# Editing a minibinder against S-adenosylmethionine decarboxylase

The target was the S-adenosylmethionine decarboxylase proenzyme from an Aerophobetes bacterium.

Target sequence: MRRRDNFGLHIVSDLYGCHPERMGNMEEIERVMKTAVKKANLTEIKSYFHQFEPYDGVTGFVLLAESHIAVHTWPEYGYVSLDVYSCGSPDSSFSAHKRIVDFFKPEKISTNIFKRGKLDESHSRTNIETISQRT

Starting binder: DELEFTEEELERLKEAVIEAAEEANEMSDRFYNADPEDKPEAKEAYERAYGEYARRVDLYEAAMRLPEDPGEREAAVRRLRELMEKL

Computed backbone of the complex, before any changes:
Amino acid sequence: MRRRDNFGLHIVSDLYGCHPERMGNMEEIERVMKTAVKKANLTEIKSYFHQFEPYDGVTGFVLLAESHIAVHTWPEYGYVSLDVYSCGSPDSSFSAHKRIVDFFKPEKISTNIFKRGKLDESHSRTNIETISQRT
Amino acid sequence: DELEFTEEELERLKEAVIEAAEEANEMSDRFYNADPEDKPEAKEAYERAYGEYARRVDLYEAAMRLPEDPGEREAAVRRLRELMEKL
């Protein structure tokens, strides 16, 4: 790698064929997500979890010092969407993600990993100078 | 260096984790869509691919959490480099 030009990893997963009991238990989901944060040495600032009627779907969010983790479950479809984003220590994102995925035990996963935050001083400075020169 | 990984080494390992995730995606899709006669082999392939992803995640985490003691640190770096060569 010629330059270190990303400062965060955004791990986005769609989980299919998840066990219904694991998707509708807000207390257990909260415990798993907070455990994943602690085990990854991430720092929780706040968290919020909400359970919906009638299917017991859960929306959860953990605000981290470095970013966030978010989950949405649809027990009626066996589907979970999971976002794990870390700006400060990308190595912690994989570990937290894996622990949460293992909890849901999906039959099919679609995980996409995006490198976020590009540091390219020539691009930013060049755009400013170019605009000035045009006008 | 004997006591730490270069940025290039860490980036290569991160890329290896991403590659294993992509393979796990492919194998899980294959399992999910397999005909019944192919399901057992497809399930085994998915489990192997996800296991490799999990192994590479553990390797990356170990590389980020090296011991403080110089002797232990040097041994850990040497061992982890050997494992990285097999990726």

Every structure here, and every gain, loss or tie, was computed rather than measured.

## The first helix and the target's strand

The first edit was F31Y, at a binder phenylalanine that only grazed the target's Glu107. It was predicted to hurt binding badly, so the starting design remained the incumbent, the best so far. The variant could not be placed reliably on the target, which such a faint original contact did not explain.

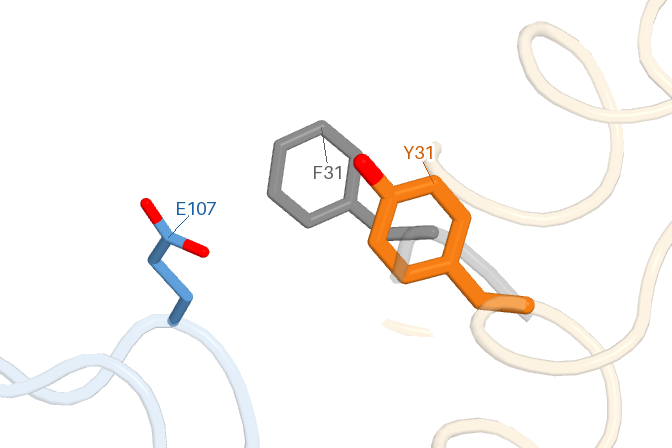
F31Y beside the target's Glu107, with the old side chain in gray, the new one in orange and the target in blue. The close-ups each come from a single predicted structure, whose polar contacts are dashed; a bond that most other predictions lack is treated as absent in the text.

E15Q replaced a glutamate that formed a salt bridge with the target's Lys115. With this edit in the binder, predicted affinity fell. Gln15 found no lasting partner, suggesting that the negative charge had been useful, and the glutamate stayed.

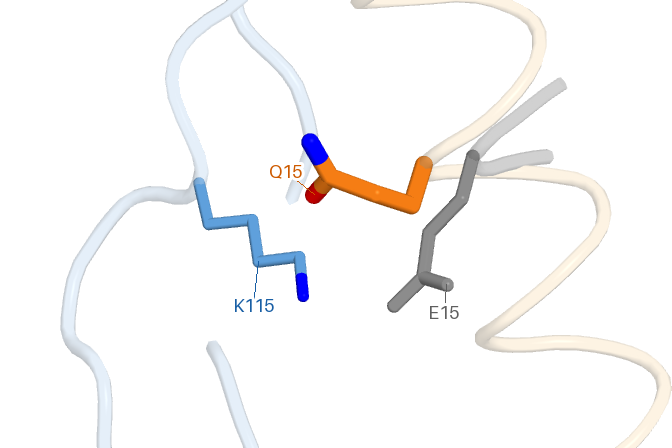
E15Q with the target's Lys115.

A24V enlarged an alanine that just reached the target's Ile109. Assessed against the target, the variant showed a large gain in computed affinity and became the incumbent. Val24 packed against Ile109, its two extra methyl groups probably filling a hydrophobic gap. Among the shifts elsewhere, the binder's Tyr32 gained packing on the target's Tyr16.

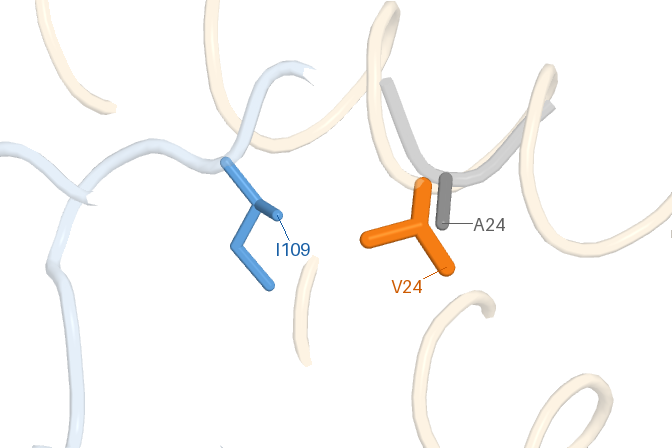
A24V with the target's Ile109.

F31Y was then tried on the Val24 design, where Phe31 rested against the target's Glu107. The call for predicted binding was flat, and the edit was left out. Tyr31 packed on Glu107 too, with no evident benefit from its hydroxyl. The same edit had thus fared very differently in two designs one residue apart.

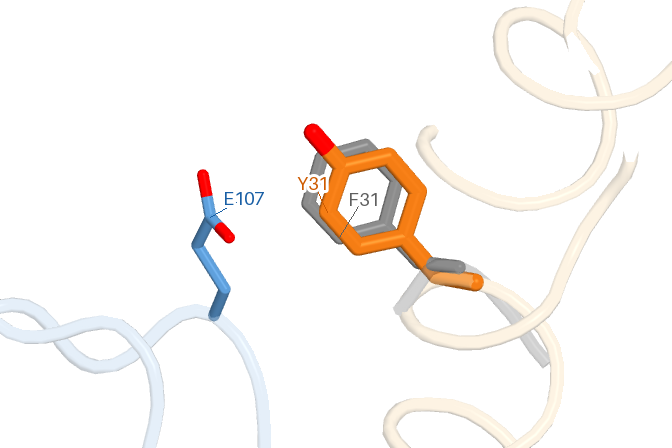
F31Y in the Val24 design, with the target's Glu107.

## Around the target's helix

E61S shortened a glutamate on the binder's second helix that hydrogen-bonded to the target's Ser95. Introducing it improved modelled binding, and it was carried forward. Ser61 only brushed the target's Asp91 and Ser95, so the benefit may have come from removing a negative charge near Asp91. Other contacts moved too: the binder's Tyr50 engaged the target's Lys98 and Asp102 more fully, while its Glu11 lost a salt bridge to the target's Lys115.

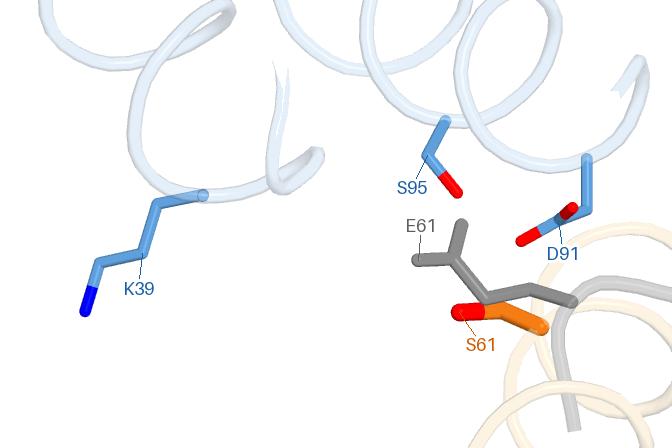
E61S with the target's Lys39, Asp91 and Ser95.

Next came A21L, at a first-helix alanine in marginal contact with the target's Ile113. It was predicted to help binding and joined the incumbent. Leu21 packed on the target's Phe94 and Thr111, its longer nonpolar side chain apparently spanning the space between the target's helix and strand. Farther away, the binder's Glu7 gained a salt bridge with the target's Arg2.

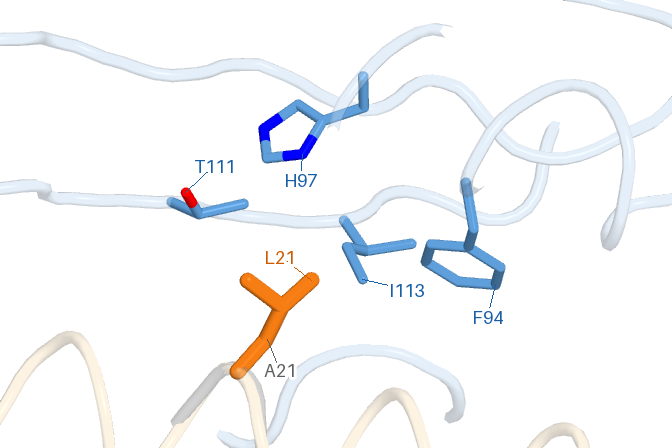
A21L with the target's Phe94, His97, Thr111 and Ile113.

Y53H altered a second-helix tyrosine that lay against the target's His97 and Lys98 and hydrogen-bonded to His97 and the Phe94 backbone. When histidine went in, predicted affinity fell sharply, and the edit was dropped. No dependable bound structure emerged. The smaller, more polar ring probably could not match tyrosine's combination of reach and packing.

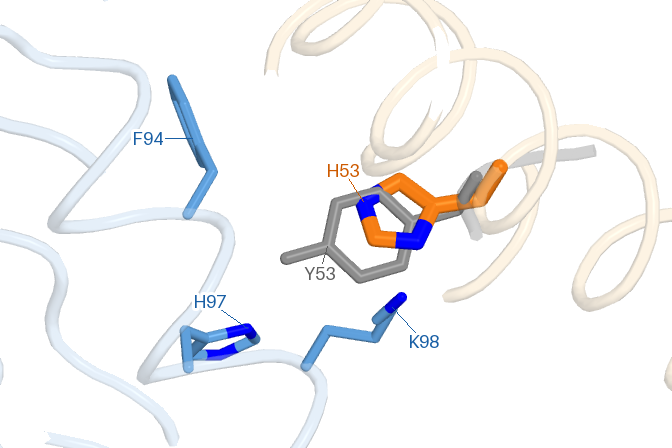
Y53H laid onto the earlier design's pose, with the target's Phe94, His97 and Lys98.

One turn away, Y50E replaced a tyrosine that packed on the target's Val101, Asp102 and Ile109 and hydrogen-bonded to Asp102 and the Lys98 backbone. This variant showed a large loss in computed affinity and was discarded. Glu50 formed a salt bridge with Lys98 but sat close to the negative Asp102, and the binder's Val24 lost its packing on Ile109. Repulsion and lost hydrophobic contact likely outweighed the new ion pair.

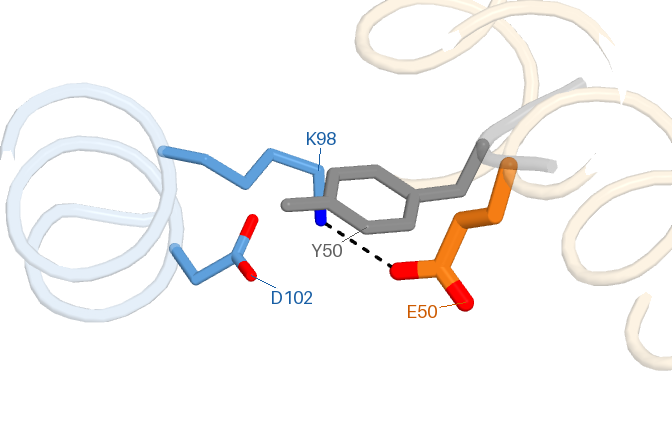
Y50E with the target's Lys98 and Asp102, the old binder laid onto the new pose.

## The exposed backbone along the strand

N25H changed a first-helix asparagine that rested on the target's Ser110 and hydrogen-bonded to the backbone of its Thr111. Predicted binding was down, so Asn25 stayed. His25 kept both contacts, leaving no obvious local explanation. The binder's Tyr53 did lose its bond to the target's Phe94 backbone, hinting that the bulkier ring shifted the fit.

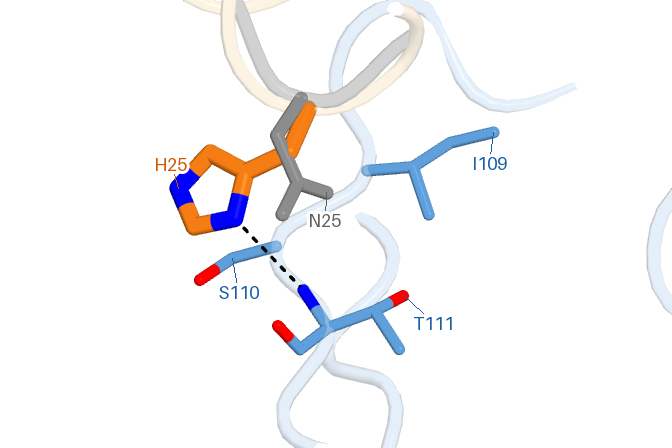
N25H with the target's Ile109, Ser110 and Thr111.

Y46F removed the hydroxyl from a second-helix tyrosine that hydrogen-bonded to the target's Pro106 backbone and packed on its Glu107 and Ile109. Introducing it brought a steep decline in modelled binding, and it was rejected. Phe46 preserved the packing but not the bond, while the binder's Val24 and Asp29 lost packing on the target's strand. The hydroxyl seemed to hold this region in register.

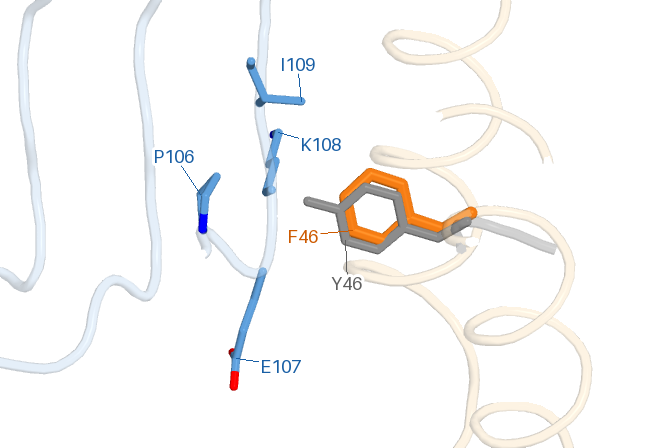
Y46F with the target's Pro106, Glu107, Lys108 and Ile109.

## The face of the binder's second helix

S61V revisited a serine that, in the current incumbent, hydrogen-bonded to the target's Ser95. It made no clear difference to predicted binding, so serine remained. Val61 packed on the target's Asp91 instead. The tie fitted the idea that a small, uncharged side chain mattered more here than the hydrogen bond.

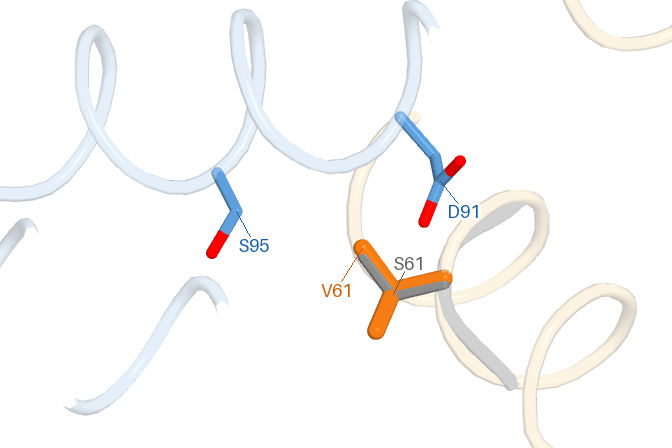
S61V with the target's Asp91 and Ser95.

D58L took away an aspartate that formed a salt bridge with the target's Lys98. With leucine in the binder, computed affinity fell, and the incumbent stood. Leu58 made no persistent contact, and the neighboring Val57 no longer packed on that lysine. A nonpolar side chain apparently had nothing to offer in place of the charge pair.

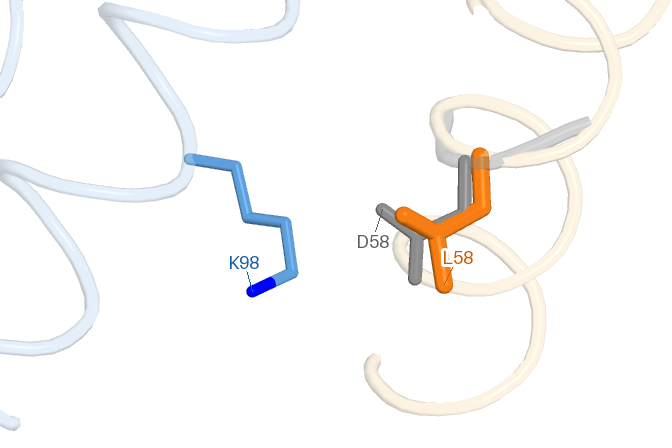
D58L with the target's Lys98.

Y46M returned to the tyrosine that bonded to the target's Pro106 backbone and lay on its Glu107 and Ile109. The variant registered a loss in predicted affinity and was set aside. Met46 merely skimmed Glu107. Like phenylalanine, it lacked the hydroxyl, a plausible shared cause, although the contacts did not explain why methionine cost less.

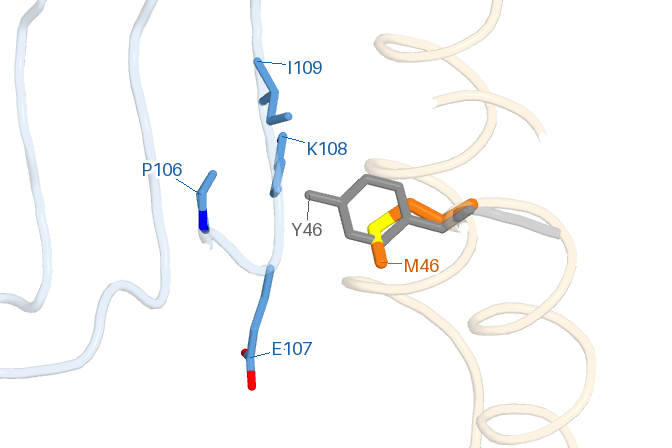
Y46M with the target's Pro106, Glu107, Lys108 and Ile109.

Y50F trimmed the hydroxyl from the tyrosine that hydrogen-bonded to the target's Asp102 and Lys98 backbone. Here the prediction for binding was flat, and Tyr50 was retained. Phe50 lost both bonds but still covered the target's Val101, Asp102 and Ile109. Together with Y50E, this suggested that the ring did most of the work, whereas binder position 46 needed its hydroxyl as well.

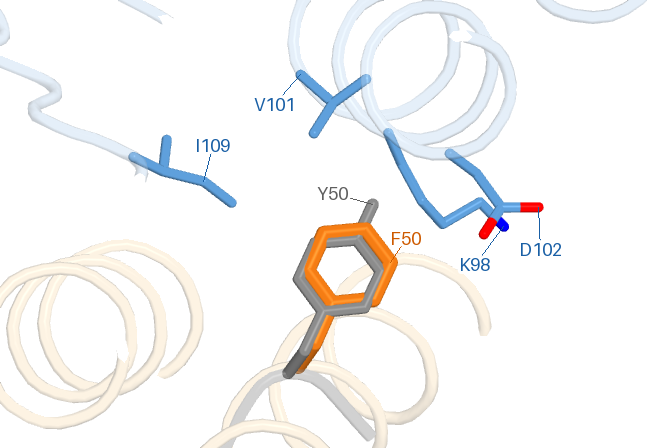
Y50F with the target's Lys98, Val101, Asp102 and Ile109.

## Polar contacts across the helices and loop

N25R put a long, positive side chain in place of the asparagine that touched the target's Ser110 and bonded to its Thr111 backbone. What followed was a severe decline in predicted binding, and the edit was dropped. The variant's position on the target was uncertain. Since histidine had also done worse, the site probably favored a compact polar residue.

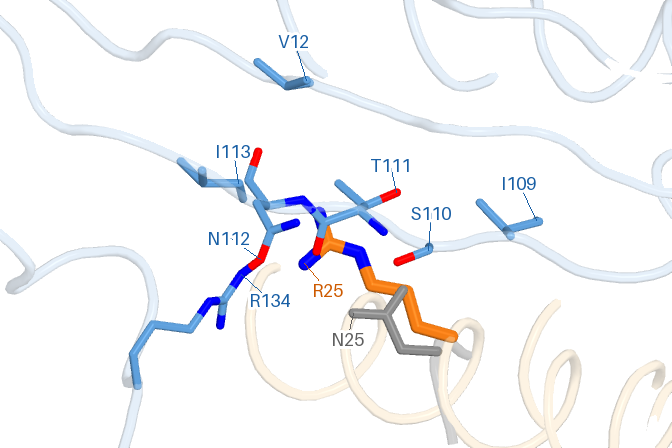
N25R laid onto the earlier design's pose, with the target's Val12, Ile109, Ser110, Thr111, Asn112, Ile113 and Arg134.

In a binder loop, R65K replaced an arginine that hydrogen-bonded to the target's backbone at Lys39 and Ala40 and leaned on its Asn41. It left modelled binding about the same and was not adopted. Lys65 kept only a glancing contact with Asn41, so those bonds may have added little, at least while a positive charge remained.

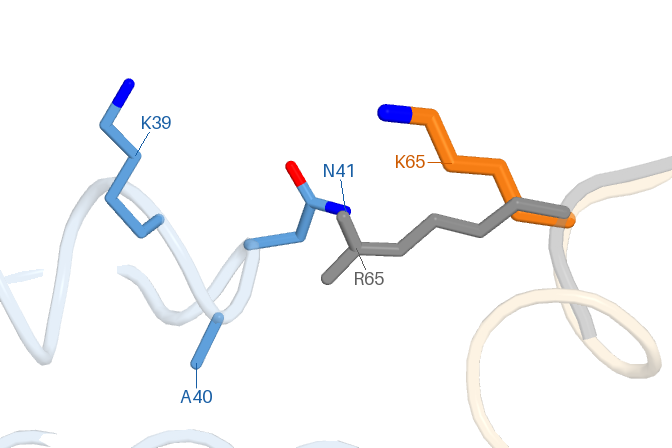
R65K with the target's Lys39, Ala40 and Asn41.

S28D changed a first-helix serine that sat against the target's Lys108 and hydrogen-bonded to its Ile109 backbone. When aspartate went in, predicted affinity plunged, so serine stayed. No trustworthy bound arrangement was found. Aspartate is larger and, when charged, cannot donate a hydrogen bond as a hydroxyl does, which may have made it a poor fit so close to the backbone.

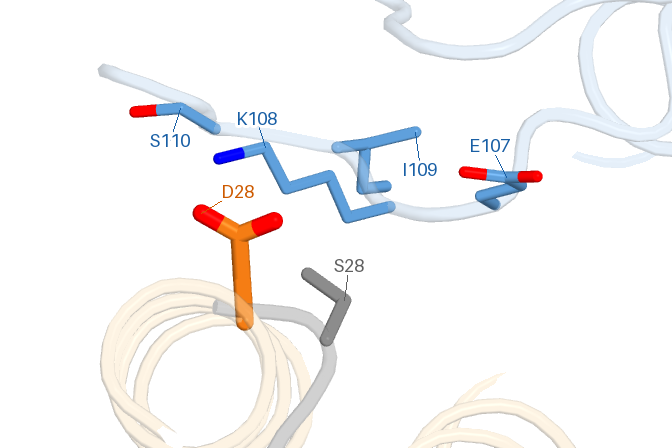
S28D with the target's Glu107, Lys108, Ile109 and Ser110.

D58E lengthened by one carbon the aspartate paired with the target's Lys98. This variant showed a loss in computed affinity and was not kept. Glu58 hardly contacted the lysine despite carrying the same charge. Read alongside D58L, the result suggested that the salt bridge depended on side-chain length as well as charge.

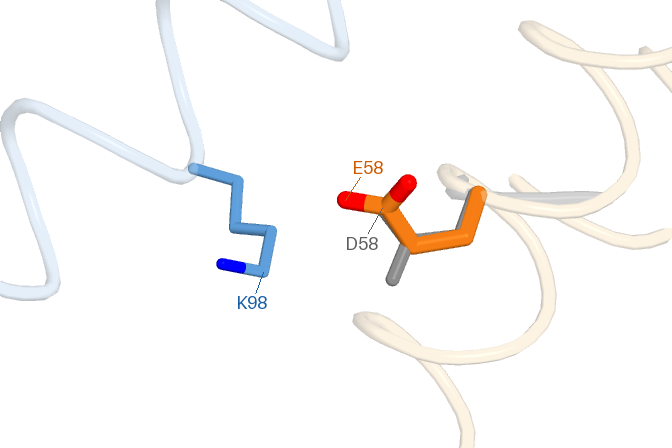
D58E with the target's Lys98.

## What this target wants from a binder

The best design carried A24V, E61S and A21L. It was predicted to bind far better than the starting design, with a confidently modelled interface.

Final binder: DELEFTEEELERLKEAVIEALEEVNEMSDRFYNADPEDKPEAKEAYERAYGEYARRVDLYSAAMRLPEDPGEREAAVRRLRELMEKL

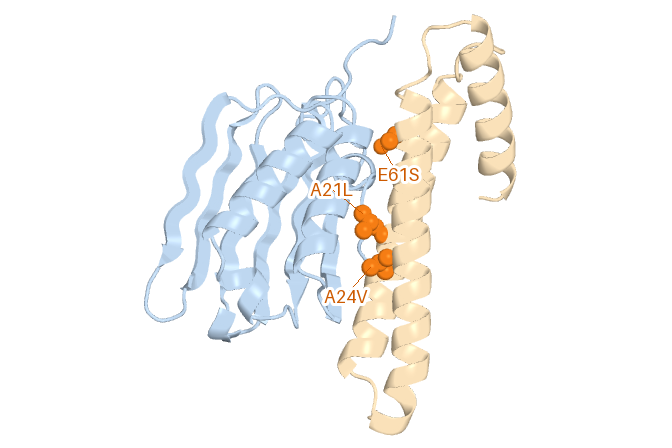
The final complex, with the target in pale blue, the binder in pale orange and the side chains changed by A21L, A24V and E61S as orange spheres.

The predictions favored hydrophobic side chains larger than alanine at two sites on the binder's first helix: valine at 24 against the target's Ile109, and leucine at 21 against its Phe94 and Thr111. On the second helix, they favored tyrosine at 46 and 53, each combining packing with hydrogen bonding, and an aromatic ring at 50, where phenylalanine served about equally well.

Among the binder's polar residues, the preference was for compact Asn25 and Ser28 along the target's backbone, and for Glu15 and Asp58 opposite the target's Lys115 and Lys98, respectively. Binder position 61 did best small and uncharged, while 65 accepted arginine or lysine. Phenylalanine was the safer choice at 31, where tolerance of tyrosine depended on the surrounding design.

The predictions argued against glutamate at binder positions 50 and 61, both near target aspartates, and against larger or charged residues at 25 and 28. They also disfavored giving up the hydroxyl at 46, shrinking the ring at 53, or lengthening the acid at 58.